# Mutations at the binder interface of a TrmB-type transcription regulator

## The target surface and the starting design

The binder covers a patch of the target where helices meet a strand-and-loop segment. The target is the N-terminal domain of a TrmB-type transcription regulator from the Parcubacteria group. The patch is rich in arginine, but it also offers an exposed tyrosine, a glutamate and a small greasy spot. The binder is a 63-residue minibinder that meets this surface with two helices.

All structures and all effects on binding described here were computed; none was measured.

Target sequence: MILSLRKPLESAGLKKKEITVLEALIESGSPMLVSSLARATKLNRTTIYDIVRELSEKALVSRVEKDGVTRYQAIAVELLPSWIERQREELAESKRHIAEMIPQIKLLRTRGKSLPKVQFFEGEEGVTQAYDDVAENNKEKLLRGITGMDAVYENLDNKWVTAFLEKRTRLGIRCIDIVPETESGRRSKADDHKYIRTTKFLPAKYTFDGDISIYDNKVAVVSYARENPIAVIIEDEAISDMMKTLFDFIAEKAA

Starting design: MNVVGPNMTLAELKARFEEVKELKRLHRERVAGREPTERDWLIEYALSDALDDLVEAIDEKER

Structure prediction before any mutation:
Amino acid sequence: MILSLRKPLESAGLKKKEITVLEALIESGSPMLVSSLARATKLNRTTIYDIVRELSEKALVSRVEKDGVTRYQAIAVELLPSWIERQREELAESKRHIAEMIPQIKLLRTRGKSLPKVQFFEGEEGVTQAYDDVAENNKEKLLRGITGMDAVYENLDNKWVTAFLEKRTRLGIRCIDIVPETESGRRSKADDHKYIRTTKFLPAKYTFDGDISIYDNKVAVVSYARENPIAVIIEDEAISDMMKTLFDFIAEKAA
Amino acid sequence: MNVVGPNMTLAELKARFEEVKELKRLHRERVAGREPTERDWLIEYALSDALDDLVEAIDEKER
């Protein structure tokens, strides 16, 4: 086809073979036999029948019956923008429906909490999603942190780190943060007043390449020791309570 | 379904076309009023393939 519709149609959710068949029908400008479609697309007839059935269900193709012979034609090309808008509208409705279901899904998880829920995140983008949970989904408005501060600044965008601290503070979440007493730890403590934070020190010799965040019934663990950073969120009341107890003991001993 | 032979005359092709067309009409009557099964679709496709082949053969002879 001289003009390709591939990119916009792929974005609207059509598969490559569906696009190939639809383009052939549009280029023809008239109804086509399945045999003609098979030749034009170099697909076998079985594949063509499946594709035209799928395209018909999507209202992109219609059947034309004359004297017992079945032909297929594409919708008028001027209707393609409206068809794409309908796909957009359907996605927007699905997004709203899922958002409305989230409270009910959370209630079902609570009833099944005899088993821990574990979420795994990979890469810098995944790790930032895990940190976002600490701020955005924190009912107690308290964060107990054990933070390898050098590793955070070595592995995350400093602008993002600042934005996270501002977001946590805007949401009113207090932080008790246990960090190694390194230069980065001391700088963090100097800014405690900005961020509703109490920084406490471990001796500098106890550095580590990650952090632990304890909030609500969750423990988030981040590791920067790998080539690609990872995070894990464990949602379990018993595990979270155990970690809070250990944290509180350490915090009482830390300076 | 092979409905086109290499030595068929135009009259023979047209006669076979009418036979397969009637078979397709009868098949659609049998399926009418209910949801087609996968087997119903396979029969429909086989009959449609046969009609396509006959249309092309007739067109070629009339060219």

On the target, helical residues R39, R45, Y49 and R53 form one side of the site, with L33, V34 and S35 at its edge. Strand residues R63, E65, V69 and T70 form the other side, joined by loop residues D67 and G68. In the starting model, binder helix 1 faced the strands through F17, K21, K24 and R28. Binder helix 2 faced the arginine-rich helices through W41, Y45, S48, D49, D52, D53 and E56, while V55 packed on V69. Each design below was compared with the working design, which at first was the starting design.

## R28H and V55P

R28, on helix 1 of the binder, formed a salt bridge with E65 and a hydrogen bond to T70, although it also sat near the like-charged R63. V55, on helix 2, packed on V69. Both were changed together. Regarding the target, the R28H and V55P variant was predicted to be a worse binder than the working design, which was kept. H28 came only marginally near E65, and P55 had no steady contact. Hydrogen bonds made by D49, D52 and E56 were also lost. Proline tends to disrupt helices, which may explain these wider losses, but the two mutations cannot be separated here.

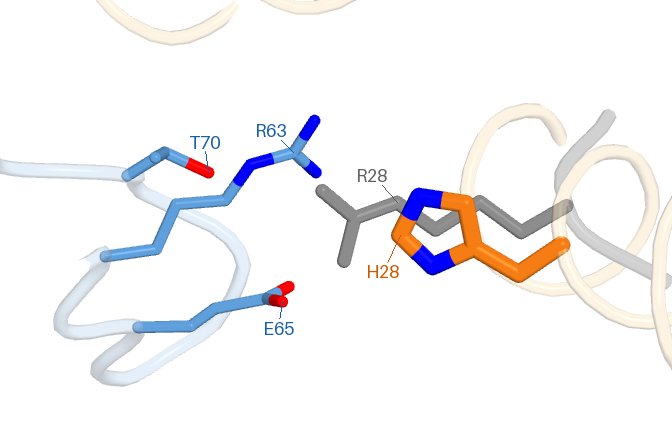
Close-up of R28H near target residues R63, E65 and T70, with the old side chain in gray, the new one in orange and the target's residues in blue. These views use one predicted model apiece and draw its polar contacts as dashes; the text follows the consensus of the predictions, so the two can differ.

## R28L

The next design changed R28 alone, replacing the charged side chain that reached E65 and T70 with a greasy one. Here is the computed call for R28L: binding is down. The working design was unchanged. L28 had no steady contact with the target. Leucine cannot form a salt bridge or a side-chain hydrogen bond, so the loss of the links to E65 and T70 is a likely reason.

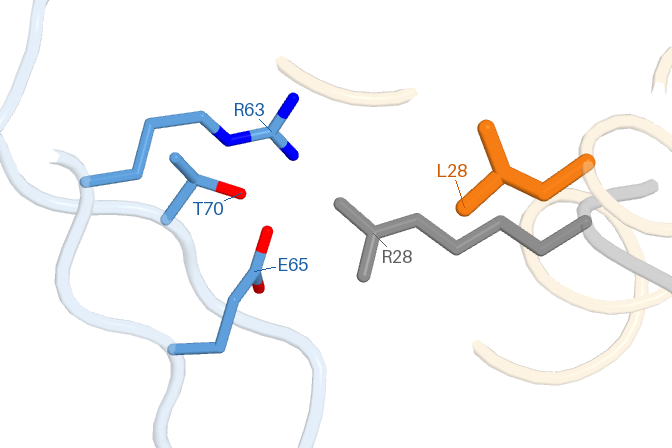
Close-up of R28L, with target residues R63, E65 and T70.

## L51Y

L51 lies on helix 2 of the binder and made only slight contact with G68 in the target loop. The mutation put a larger, partly polar side chain there. When L51Y is applied, contact with the target should weaken greatly, according to the prediction, and L51 was retained. The complex could not be modelled with confidence, so no new contacts can be described. The added bulk of tyrosine may not fit at this position.

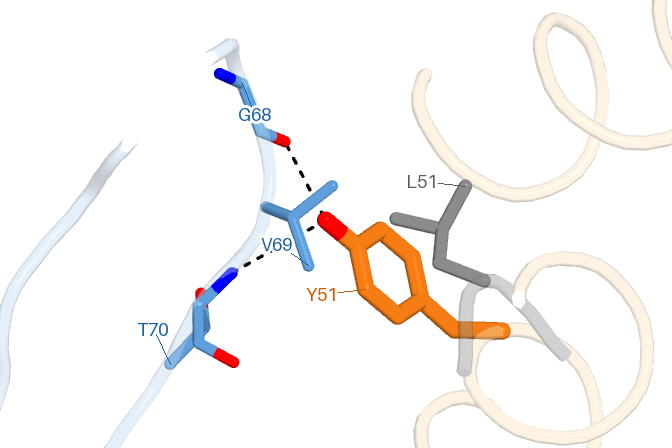
Close-up of L51Y, with target residues G68, V69 and T70.

## E38P and E56N

Both mutations were on helix 2 of the binder. E38 had no steady contact with the target, while E56 hydrogen-bonded to S35 and formed a salt bridge with R39. What E38P and E56N do together, basically, is leave predicted binding about as it was, and neither was carried forward. P38 still touched nothing steadily. N56 kept the hydrogen bond to S35 but not the salt bridge, as expected for a neutral side chain. The backbone hydrogen bond from Y45 to Y49 was lost as well. The contacts do not show why these losses carried so little cost.

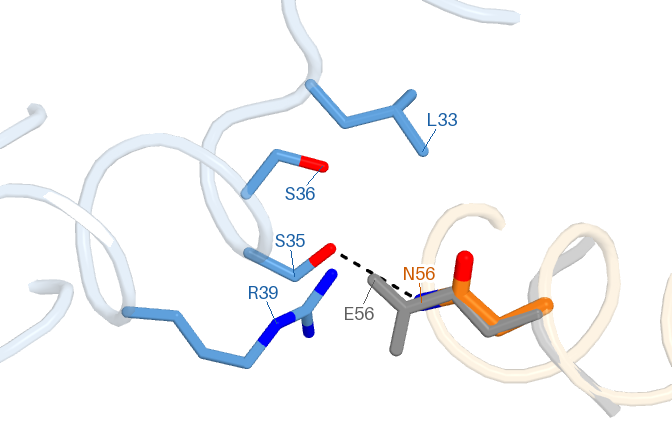
Close-up of E56N, with target residues L33, S35, S36 and R39.

## F17V and S48G

F17, on helix 1 of the binder, packed its aromatic ring on V69. S48, on helix 2, packed on Y49. This design made both side chains smaller. The consequence for complex formation with the target was a large predicted loss, and the working design stood. The model gave no reliable placement of the binder, so the fate of either contact is unknown. Both mutations remove side-chain surface that could pack on the target, but the result does not show which mattered more.

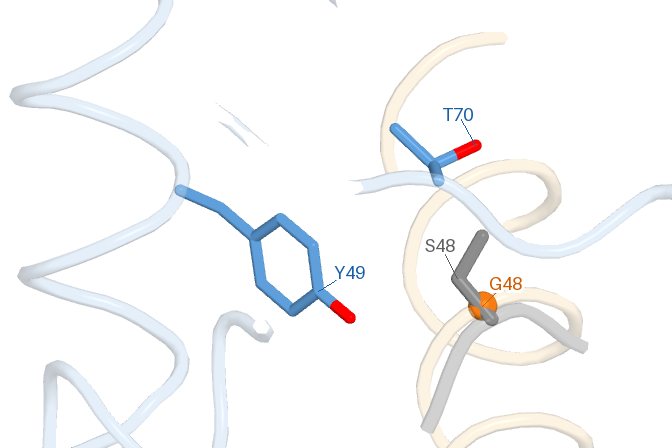
Close-up of S48G, with target residues Y49 and T70.

## D52Q

D52, on helix 2 of the binder, packed on L33 and S35, and its side chain hydrogen-bonded to the backbone of V34 and S35. Glutamine is longer and carries no charge. The interface of the D52Q design was likely worse than that of the working design, so D52 was kept. Q52 preserved the hydrogen bonds to the backbone of V34 and S35 and the packing on L33, and it added a hydrogen bond to Y49. Elsewhere, R28 lost its hydrogen bond to T70, and Y45 and D49 lost backbone hydrogen bonds to Y49 and R45 respectively. Losing a negative charge near the target's arginines may also have counted against it.

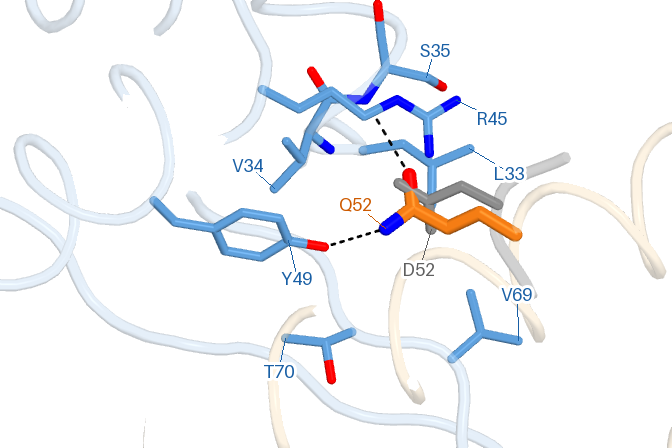
Close-up of D52Q, with target residues L33, V34, S35, R45, Y49, V69 and T70.

## Y45L and E56R

Y45, on helix 2 of the binder, packed on Y49, hydrogen-bonded to R53 and made a backbone hydrogen bond to Y49. E56, further along the same helix, paired with S35 and R39. Regarding the target, the Y45L and E56R variant was predicted to be about as good a binder as the working design, which was not replaced. L45 kept only the packing on Y49, and R56 sat near the like-charged R39 and R45. R28 also lost its hydrogen bond to T70. In return, K24 gained a salt bridge with E65, and D52 gained one with R45 along with a hydrogen bond to S35. These gains may have offset the losses.

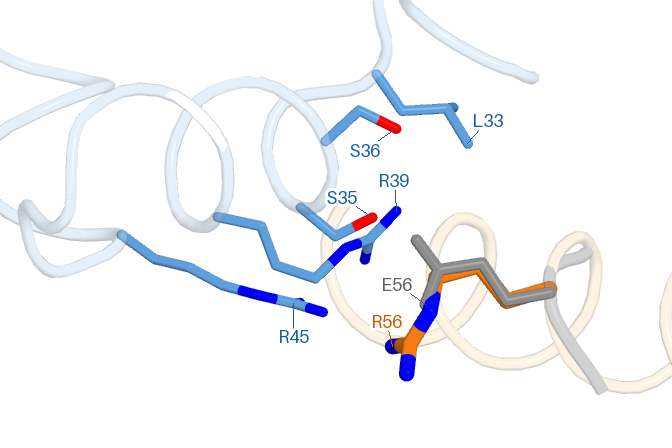
Close-up of E56R, with target residues L33, S35, S36, R39 and R45.

## K24N and D49M

K24, on helix 1 of the binder, hydrogen-bonded to T70 and to the backbone of G68. D49, on helix 2, formed a salt bridge with R45, a hydrogen bond to Y49, packing on both residues and backbone hydrogen bonds to both. Here is the computed call for K24N and D49M: binding is far down. Neither mutation was kept. No dependable model of the complex emerged, so the new contacts are unknown. The pair removed a positive charge facing the strands and a negative one facing R45, and their separate effects cannot be told from this design.

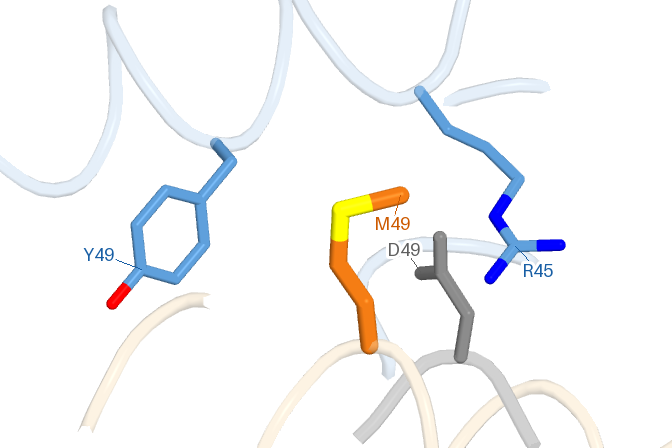
Close-up of D49M, with target residues R45 and Y49.

## D49R

This design changed D49 alone, reversing the charge at a position that bonded to R45 and Y49. When D49R is applied, contact with the target should weaken greatly, according to the prediction, and D49 stayed in place. Again, the complex was not modelled confidently enough to read its contacts. An arginine here would probably repel R45, where the aspartate had attracted it.

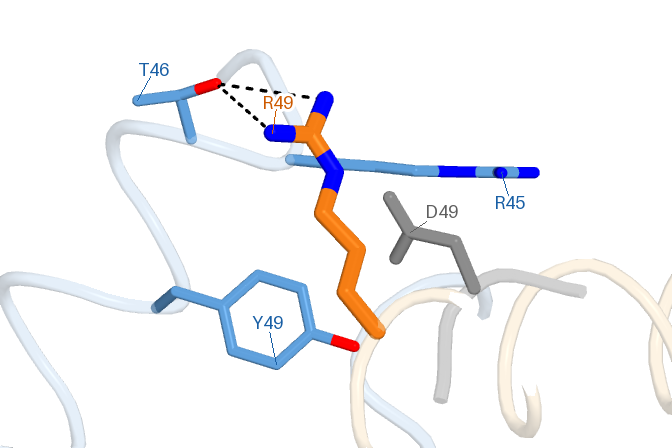
Close-up of D49R, with target residues R45, T46 and Y49.

## E38D

E38, near the start of helix 2 in the binder, had no steady contact with the target in the working design. Aspartate keeps the negative charge on a shorter side chain. What E38D does, basically, is leave predicted binding about as it was, and it was not adopted. D38 made no steady contact either, which is consistent with the small effect.

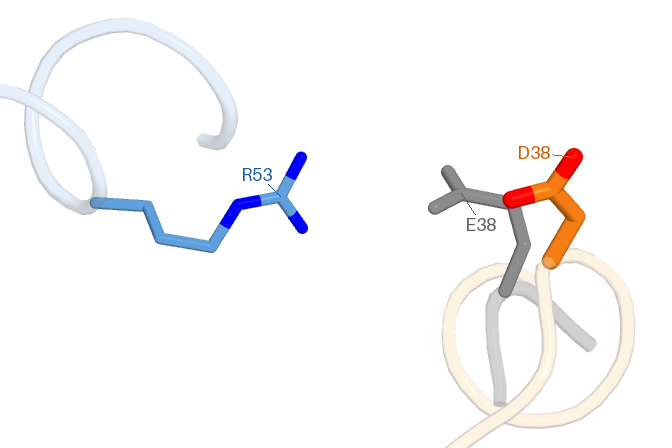
Close-up of E38D, with target residue R53.

## W41H and L42R

W41, on helix 2 of the binder, packed on R53. Its neighbor L42 had no steady contact with the target. The consequence of W41H and L42R for complex formation with the target was a predicted gain, and both mutations were carried into the new working design. H41 still packed on R53 and added a hydrogen bond to it. R42 touched nothing steadily, while the unchanged E44 gained a salt bridge with R63. The added polar contacts with the target's arginines may explain the gain, but the share of each mutation is unresolved.

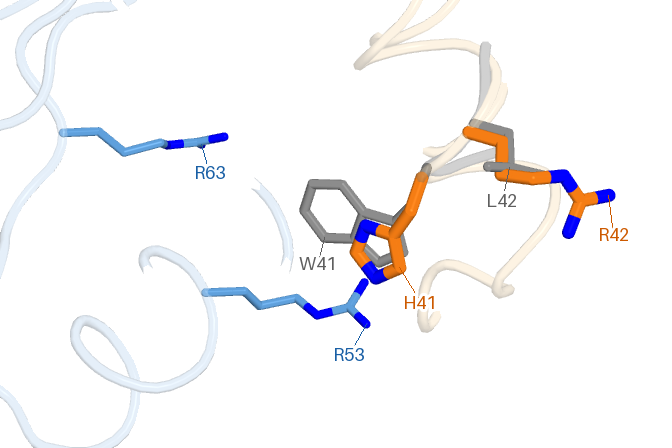
Close-up of W41H and L42R, with target residues R53 and R63.

## Y45W and S48M

In the new working design, Y45 still packed on Y49, hydrogen-bonded to R53 and made its backbone hydrogen bond to Y49. S48, one turn further along helix 2, only grazed Y49 and T70. The interface of the Y45W and S48M design was likely about equal to that of the working design, and neither mutation was kept. W45 retained the packing and the backbone bond but lost the hydrogen bond to R53. M48 packed on Y49 and T70. K24 gained a salt bridge with E65 but came near the like-charged R63, and H41 no longer packed on R53. Gains and losses may roughly cancel.

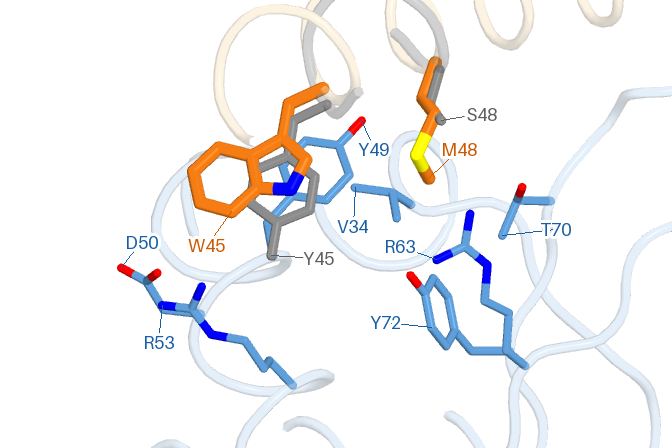
Close-up of Y45W and S48M, with target residues V34, Y49, D50, R53, R63, T70 and Y72.

## D49N

D49 formed a salt bridge with R45, hydrogen-bonded to Y49 and packed on both, with a backbone hydrogen bond to R45. Asparagine has a similar size but no charge. Regarding the target, the D49N variant was predicted to be a worse binder than the working design, and D49 was retained. N49 hydrogen-bonded to R45 and Y49 through both its side chain and its backbone, yet the salt bridge was gone. Y45 also lost its backbone hydrogen bond to Y49. Since the polar contacts largely survived, the missing charge is the likelier reason.

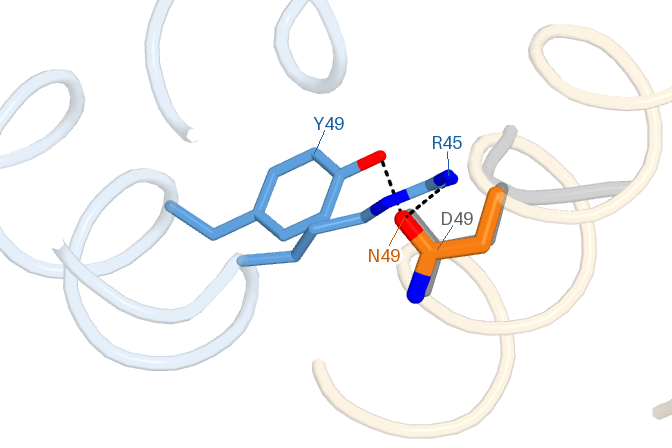
Close-up of D49N, with target residues R45 and Y49.

## E12Q

E12 is on helix 1 of the binder and had no steady contact with the target. Glutamine is close in size but neutral. Here is the computed call for E12Q: binding is essentially flat. The mutation was not carried forward. Q12 made no steady contact either, so a small effect is unsurprising.

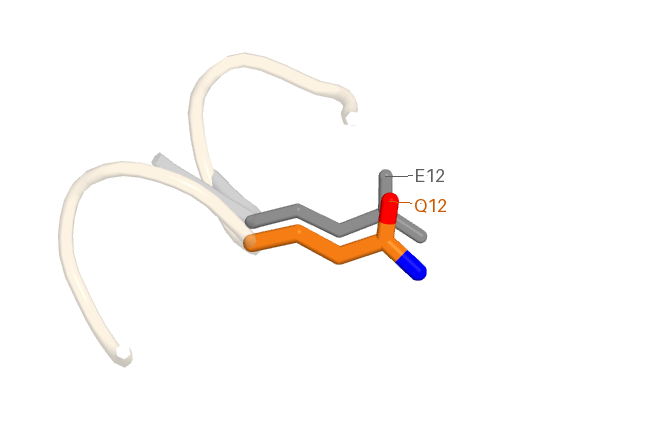
Close-up of E12Q, with no target residue close enough to be drawn.

## S48N

S48 was tested again, this time alone. In the working design it made only slight contact with Y49 and T70. When S48N is applied, contact with the target should strengthen, according to the prediction, and N48 joined H41 and R42 in the working design. N48 packed on Y49, and K24 gained a salt bridge with E65. The larger side chain of asparagine probably covers more of the tyrosine while remaining polar.

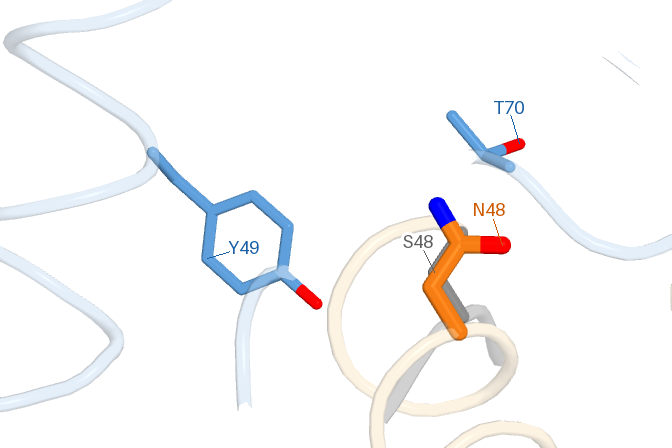
Close-up of S48N, with target residues Y49 and T70.

## D53Y

D53, on helix 2 of the binder, formed a salt bridge with R45. Tyrosine replaces that charge with a bulky aromatic ring. What D53Y does, basically, is reduce predicted binding by a large margin, so D53 was kept. Y53 packed on R45, and D52 took up a salt bridge with R45 and a hydrogen bond to S35. However, E38 lost a salt bridge with R53, H41 lost its hydrogen bond to R53, and Y45 lost its backbone hydrogen bond to Y49. The bulk of tyrosine may have shifted the helix away from R53.

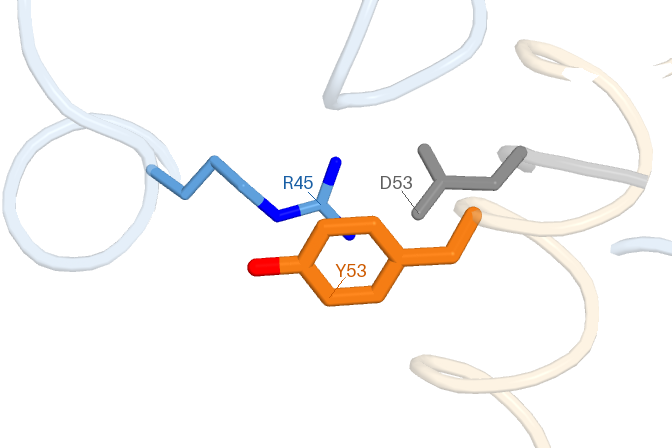
Close-up of D53Y, with target residue R45.

## N2H

N2 lies in the loop at the start of the binder and had no steady contact with the target. The consequence of N2H for complex formation with the target was predicted to be almost no difference, and N2 was retained. H2 also made no steady contact, in keeping with a position outside the interface.

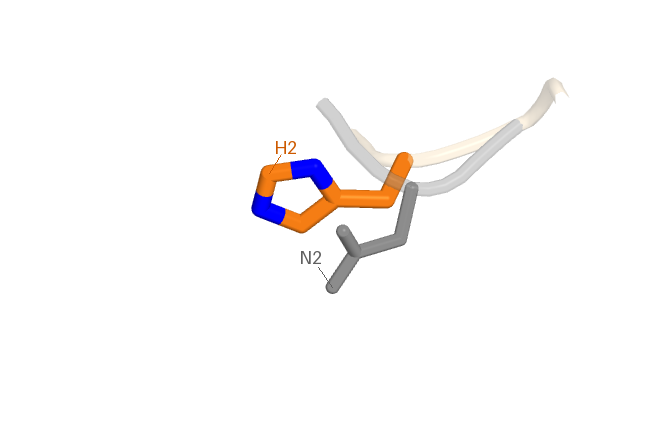
Close-up of N2H, with no target residue close enough to be drawn.

## V3P

V3, in the same loop, likewise had no steady contact with the target. The interface of the V3P design was likely about equal to that of the working design, and V3 stayed. P3 touched nothing steadily. Proline is generally easier to accommodate in a loop than within a helix, which fits the small effect.

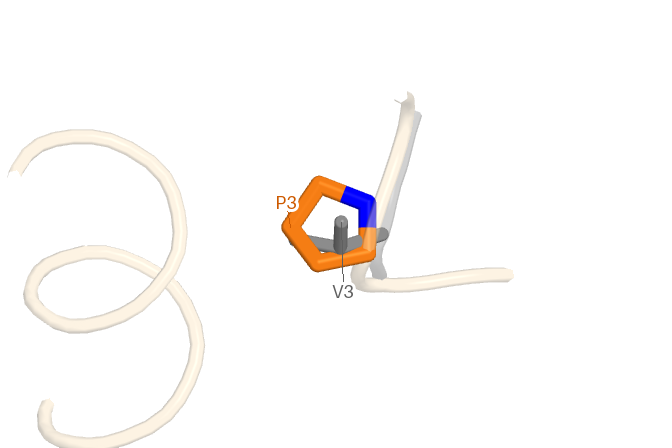
Close-up of V3P, with no target residue close enough to be drawn.

## The final design

The best design overall carried W41H, L42R and S48N, and was predicted to bind far better than the starting design.

Final design: MNVVGPNMTLAELKARFEEVKELKRLHRERVAGREPTERDHRIEYALNDALDDLVEAIDEKER

In its confidently modelled complex, K24 and R28 formed salt bridges with E65, and K21 formed one with D67. Across the site, E38 paired with R53, D49 and D53 with R45, and E56 with R39. H41 and Y45 both hydrogen-bonded to R53, while N48 packed on Y49.

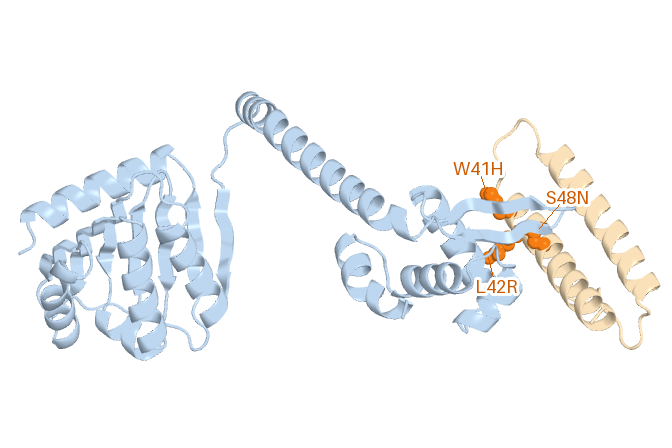
The whole final complex, with the target in pale blue, the binder in pale orange and the side chains that differ from the start as orange spheres.

## What this target wants from a binder

The predictions favor a binder whose two helices carry opposite charges. Helix 1 should present positive side chains to E65 and the neighboring loop. Position 28 is the clearest case: arginine was preferred to leucine, and histidine also did worse, though alongside V55P. K24 makes similar contacts, but it was changed only together with D49.

Helix 2 should present negative side chains to the target's arginines. Aspartate at position 49 has the strongest support, since neutral asparagine was worse and positive arginine far worse. Aspartate was also preferred to glutamine at 52 and to tyrosine at 53. Position 56 seems more forgiving, as both asparagine and arginine were tolerated there in paired changes.

Around Y49 and R53, polar side chains that can also pack look useful. Asparagine at 48 was favored over serine, while methionine there, paired with Y45W, brought no clear change. Histidine at 41 came with a gain, but only together with L42R. Position 45 accepted leucine and tryptophan in paired changes. F17 and V55 supply the greasy contact with V69, and their changes were unfavorable only in combination, so their individual importance remains open.

The main things to avoid are reversing the charge opposite R45 at position 49 and placing tyrosine at 51 or 53. Changes at 2, 3 and 12, which lie away from the interface, had little predicted effect and are unlikely to be where improvement is found.